# Shaping a helical minibinder against ClpS

An arginine on a loop marked one edge of the binding site on ClpS, the ATP-dependent Clp protease adapter protein from Shewanella baltica. From there the site ran across a helix to a loop bearing two consecutive prolines. All structures and binding changes described here were computed, and none was measured.

Target sequence: MAKIGNIEHVEERVESELMPPSMYKVVLNNDDYTPMDFVIEVLQVFFRKNEQEATDIMLTIHHQGKGICGIFPFGIAETKVIQVNQFARQNQHPLLCSLEKA

Starting binder, 73 residues: DREFEEILEDFASAMASMRRTMNAARAEGSAKARRDLRRFRARYRGLFRERRHYIKYARPKMRRERAARGEEQ

The predicted pose of the binder on its target:
Amino acid sequence: MAKIGNIEHVEERVESELMPPSMYKVVLNNDDYTPMDFVIEVLQVFFRKNEQEATDIMLTIHHQGKGICGIFPFGIAETKVIQVNQFARQNQHPLLCSLEKA
Amino acid sequence: DREFEEILEDFASAMASMRRTMNAARAEGSAKARRDLRRFRARYRGLFRERRHYIKYARPKMRRERAARGEEQ
């Protein structure tokens, strides 16, 4: 543990050589056409939200124009964006999922 | 930690999904599919590296946070 500067606060200083993973917000954007219950389904299926959590985020999207669905490492965030947008289009909805660096 | 385990599951799911996509492109065999396959393989390797980085960074941090809270489990 040669990198430990203070033993009672930091046991391992190896992470001083590791950069934190870049994290990304996955965002759903409001539109006038996507049904509210479809948005809830997306949040439950792709983001592990329970009914109340999904409803709260859906209302945030509706009232504030967008809502954060979760925060993930880039590869996961990118994958969720692709999958959600693909799912929405397959169901004939214009719902737009996007990512923002956290 | 629950968040840690969920992220690992998401990596596994994303990598499995990419593997299925690569298999479909390989079976198609067209010139476009071969170009796509190179891109998909690069993305798969990126997911693999990112997962390793996440584990190396997050696991020690999680243990320190548990110790700071006095959790024994």

On the binder's first helix, Glu6, Glu9 and Asp10 gathered around that arginine, target Arg48, and Asp10 also paired with target Lys80. Binder Ile7, Phe11 and Ala14 together covered target Pro73, Ile76 and Thr79. The second helix ran past target Phe74 and Gly75 to the loop of Met19, Pro20 and Pro21. Each step made replacements in the binder that was then the running best.

1. Threonine 21 to lysine, glutamate 50 to glutamine and tyrosine 57 to tryptophan gave a slight predicted gain. Gln50 kept a hydrogen bond to the backbone of target Gly75 but let go of Phe74. Trp57 lay against target Pro20 and Pro21 without the tyrosine's contact with Met19, and position 21 had no steady partner before or after. These contacts did not explain the gain, but all three replacements entered the running best.

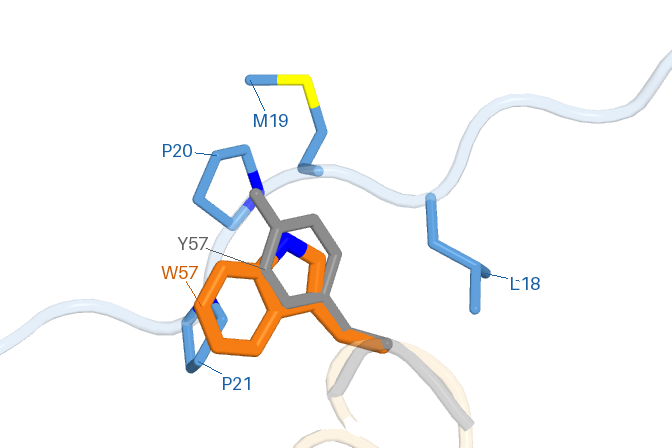
Tyrosine 57 to tryptophan beside target Leu18, Met19, Pro20 and Pro21, with the old side chain gray, the new one orange and target residues blue. In every panel, a dashed line is a polar contact in that particular model; only those that persist from model to model count as bonds in the text.

2. Glutamate 9 to tryptophan, arginine 43 to tyrosine, leucine 47 to threonine and histidine 53 to tryptophan were predicted to destabilize the complex severely. Glu9 and Arg43 had formed salt bridges with target Arg48 and Glu78, Leu47 had rested on target Gly75, and His53 had hydrogen-bonded to the backbone of target Met19. The variant could not be placed reliably on ClpS, so the damage could not be traced to any one replacement.

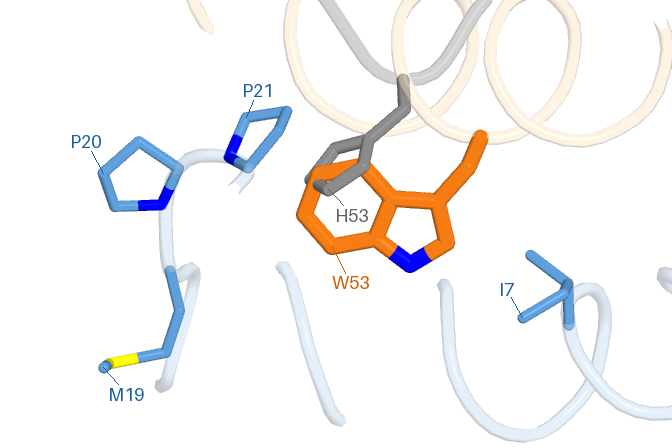
Histidine 53 to tryptophan near target Met19, Pro20 and Pro21.

3. With aspartate 10 to glutamate, histidine 53 to valine and tryptophan 57 to tyrosine, the design was predicted to bind much more weakly. Glu10 kept both salt bridges and also reached target Phe72, while Tyr57 still covered the two prolines. Val53 touched target Pro21, but its hydrocarbon side chain could not hydrogen-bond to Met19. That was a plausible cause, although binder Glu6 and Ala14 also lost their contacts with target Arg48 and Thr79.

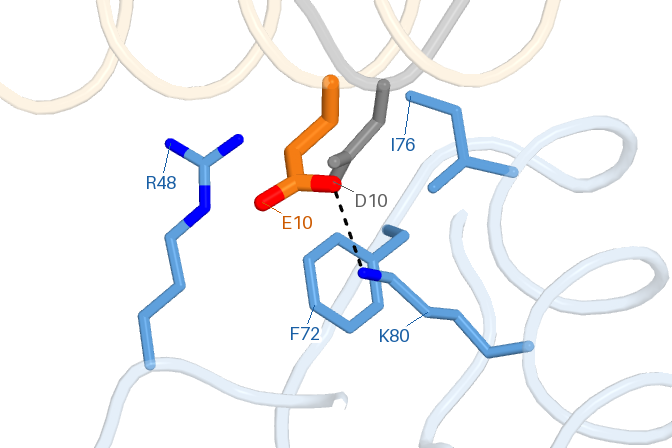
Aspartate 10 to glutamate among target Arg48, Phe72, Ile76 and Lys80.

4. Glutamate 6 to aspartate, alanine 14 to serine and arginine 43 to histidine left predicted binding essentially unchanged. Positions 6 and 14 kept their partners. On the second helix, His43 traded the salt bridge with target Glu78 for packing against it and hydrogen bonds to Thr79 and the Gly75 backbone. Binder Ser17 and Lys21 gained hydrogen bonds to target Gln83 and Gln86, but binder Glu9 lost its bridge to Arg48. The effects may have cancelled, and the running best stood.

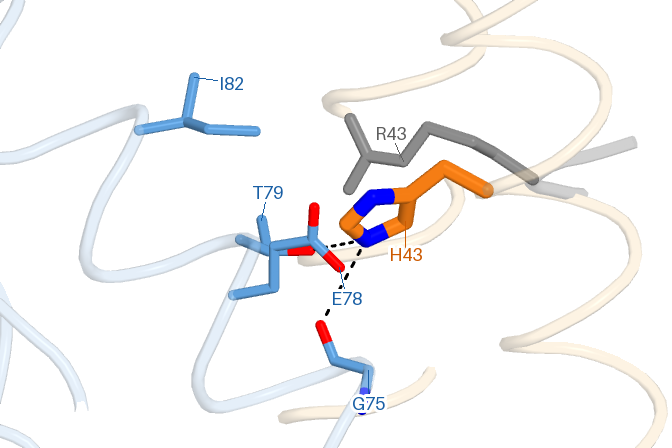
Arginine 43 to histidine beside target Gly75, Glu78, Thr79 and Ile82.

5. Glutamate 6 to aspartate, arginine 43 to histidine, phenylalanine 48 to glutamine and lysine 56 to arginine produced a predicted loss. His43 again hydrogen-bonded to the target helix, and binder position 48 remained without a steady partner. However, Asp6 only grazed target Arg48, and Arg56 all but left target Leu18. Binder Asp10 also lost target Lys80, and binder His53 slipped off Pro21, suggesting that the interface had loosened in several places.

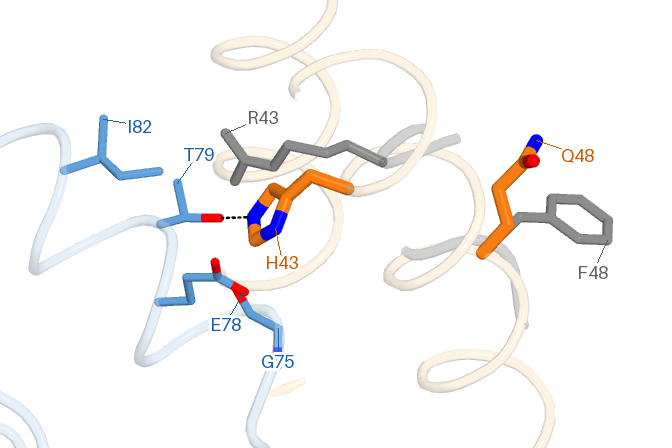
Arginine 43 to histidine and phenylalanine 48 to glutamine, with target Gly75, Glu78, Thr79 and Ile82.

6. Glutamate 6 to aspartate, isoleucine 7 to methionine and arginine 43 to histidine were predicted to destabilize the complex slightly. Met7 took over the isoleucine's place on target Pro73, and His43 made the hydrogen bonds seen in step 4. Asp6 scarcely reached target Arg48, while binder Glu9 and Asp10 lost their bridges to Arg48 and Lys80, respectively. Poorer charge pairing probably outweighed the added hydrogen bonds.

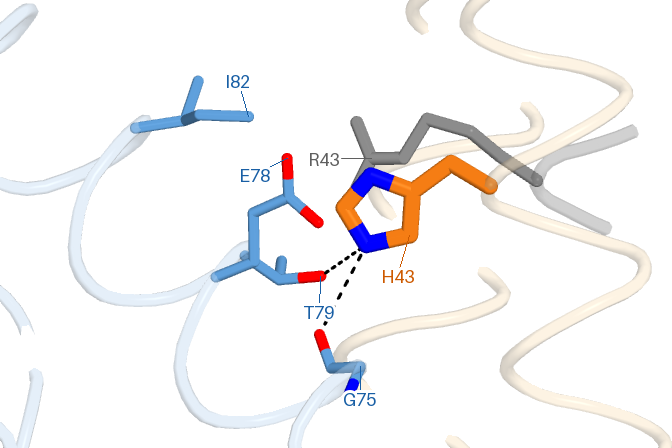
Arginine 43 to histidine near target Gly75, Glu78, Thr79 and Ile82.

7. Aspartate 10 to glutamine, phenylalanine 11 to valine and arginine 43 to tryptophan brought a large predicted loss. No trustworthy bound arrangement emerged. The replacements removed the charges that had paired with target Arg48, Lys80 and Glu78, along with the ring that had covered target Pro73 and Ile76. Any of these could have mattered.

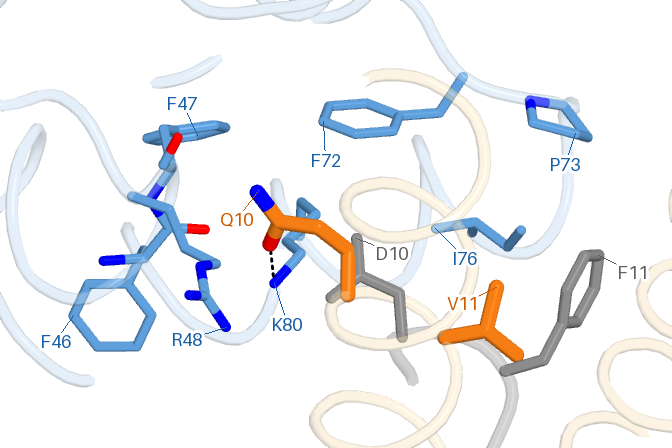
Aspartate 10 to glutamine and phenylalanine 11 to valine near target Arg48, Pro73, Ile76 and Lys80.

8. After glutamate 6 to phenylalanine, methionine 15 to phenylalanine and proline 60 to alanine, predicted binding was about the same. Phe6 leaned on target Arg48 as the glutamate had, suggesting that this contact did not require a negative charge. Phe15 found no lasting partner, and Ala60 only brushed target Leu18. None of the three was carried forward.

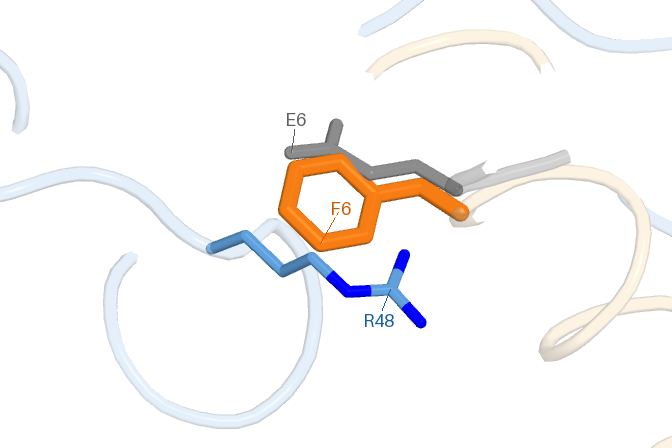
Glutamate 6 to phenylalanine beside target Arg48.

9. The variant with aspartate 10 to tryptophan, phenylalanine 11 to serine and lysine 56 to methionine was predicted to bind far more weakly. Its position on the target was too uncertain to interpret. As in step 7, the acid between two basic target residues and the neighboring aromatic ring had gone together. This implicated the pair without separating them, or excluding a role for Lys56, which had touched target Leu18.

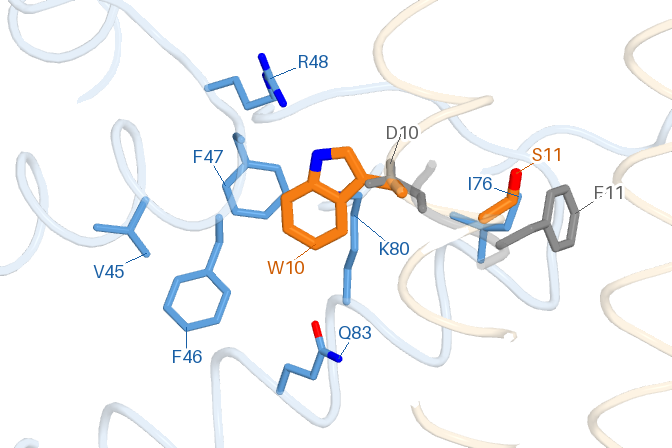
Aspartate 10 to tryptophan and phenylalanine 11 to serine near target Arg48, Ile76, Lys80 and Gln83.

10. Alanine 12 to glutamate, tryptophan 57 to tyrosine and glutamate 71 to arginine led to a slight predicted loss. Positions 12 and 71 made no stable contact in either form. Tyr57 spread onto target Leu18 and Met19 as well as the prolines, while binder Ala14 came away from target Thr79. Touching more of the loop was evidently no guarantee of a better prediction.

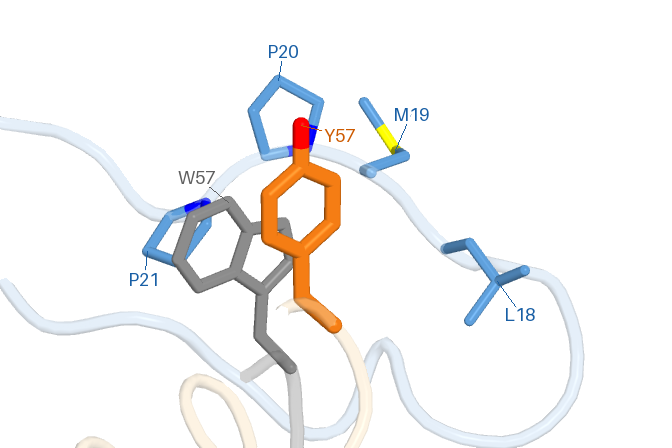
Tryptophan 57 to tyrosine beside target Leu18, Met19, Pro20 and Pro21.

11. Glutamate 6 to leucine, arginine 43 to histidine and tryptophan 57 to tyrosine were predicted to destabilize the complex greatly. Leu6 stayed on target Arg48 and His43 formed its hydrogen bonds, but this time Tyr57 had no steady hold on the loop. Binder Ile7 and Phe11 both left target Pro73, and binder Asp10 lost Lys80. The cost seemed to be spread over both helices.

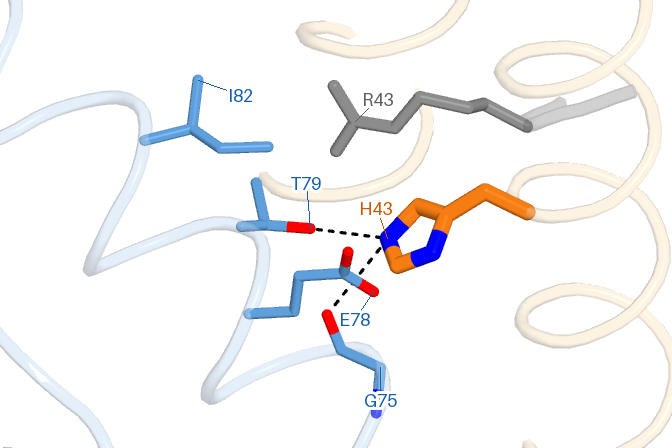
Arginine 43 to histidine with target Gly75, Glu78, Thr79 and Ile82.

12. With glutamate 5 to arginine, alanine 14 to serine, serine 17 to valine and arginine 43 to histidine, the design was predicted to bind slightly more tightly, and it became the running best. Val17 settled against target Thr79 and Gln83, where the smaller serine had made no steady contact. Ser14 stayed on Thr79, and Arg5 had no partner. His43 hydrogen-bonded to target Gly75 and Thr79, and binder Lys21 reached target Ile82 and Gln86. Unlike the earlier His43 variants, this one kept all the first helix's salt bridges, which may have let the new contacts pay off.

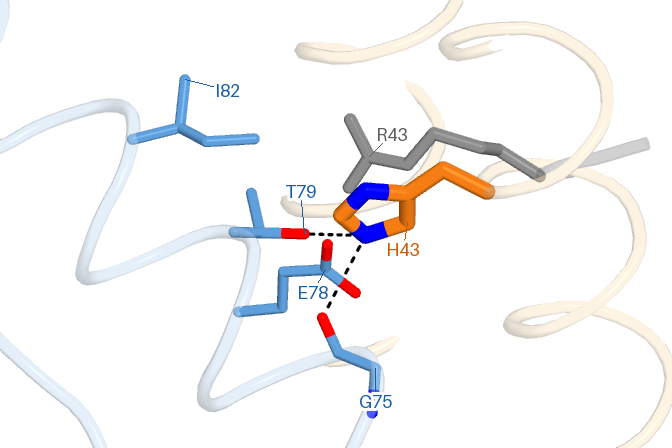
Arginine 43 to histidine alongside target Gly75, Glu78, Thr79 and Ile82.

13. Serine 14 to alanine, valine 17 to glutamate and histidine 53 to glutamate caused a large predicted loss. Positions 14 and 17 kept their partners, but Glu53 held neither target Met19 nor Pro21, and binder His43 lost its hydrogen bond to Gly75. A carboxylate lacks histidine's ring and its ability to donate a hydrogen bond, so position 53 was again a likely contributor.

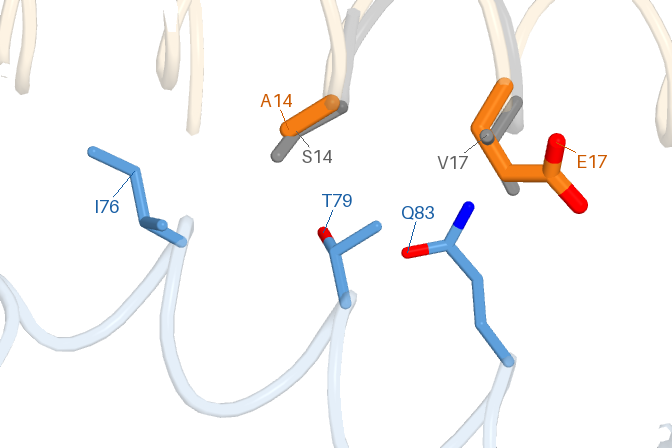
Valine 17 to glutamate and serine 14 to alanine beside target Ile76, Thr79 and Gln83.

14. Glutamate 6 to asparagine, phenylalanine 40 to histidine and glutamate 72 to proline were predicted to stabilize the complex, and all were kept. In the running best, Glu6 had only skimmed target Arg48, whereas Asn6 lay against it and made a backbone hydrogen bond. Positions 40 and 72 had no steady target contact before or after. Asn6 was therefore the most direct explanation, though it was never tried alone.

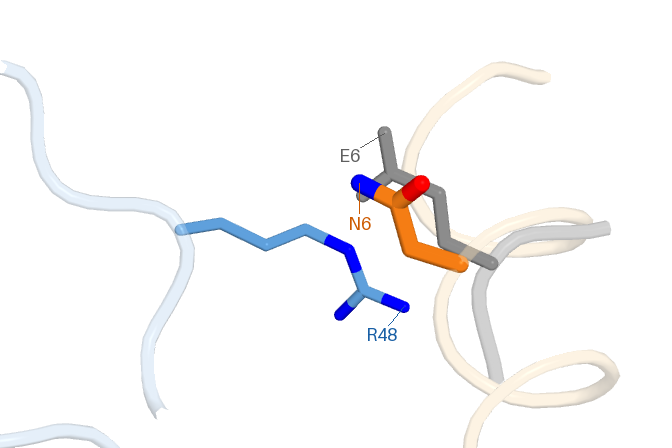
Glutamate 6 to asparagine beside target Arg48.

The best design combined the replacements of steps 1, 12 and 14. Its interface was modelled with confidence, and it was predicted to bind far more tightly than the start.

Final sequence: DREFRNILEDFASSMAVMRRKMNAARAEGSAKARRDLRRHRAHYRGLFRQRRHYIKWARPKMRRERAARGEPQ

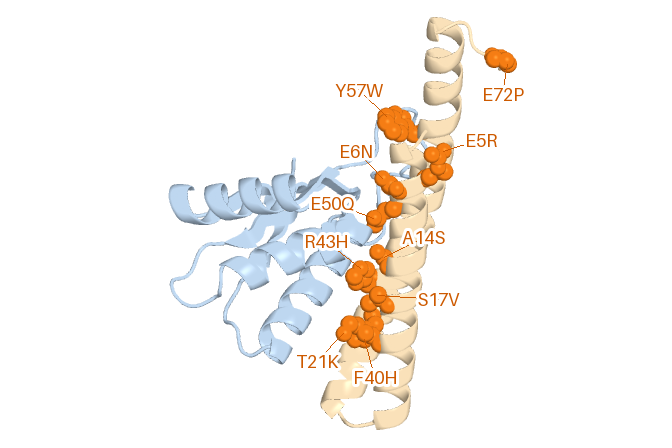
The final complex, with the target pale blue, the binder pale orange and side chains that differ from the start as orange spheres.

On the binder's first helix, the predictions favored acids at positions 9 and 10 facing target Arg48 and Lys80, and hydrophobic side chains at 7 and 11 over target Pro73 and Ile76. The best design also had asparagine at 6 against Arg48, with a small residue at 14, valine at 17 and lysine at 21 following the target helix from Thr79 to Gln86.

On the second helix, they favored hydrogen-bonding side chains at 43 and 50 and leucine at 47 around target Gly75, then histidine at 53 for the target Met19 backbone and tryptophan at 57 over the two prolines. Histidine at 43 accompanied a predicted gain only when the first helix's salt bridges survived. Because replacements always came in groups, these preferences remained inferences. The clearest things to avoid were replacing binder Asp10 and Phe11 together, giving up binder His53, and breaking the bridge to target Lys80.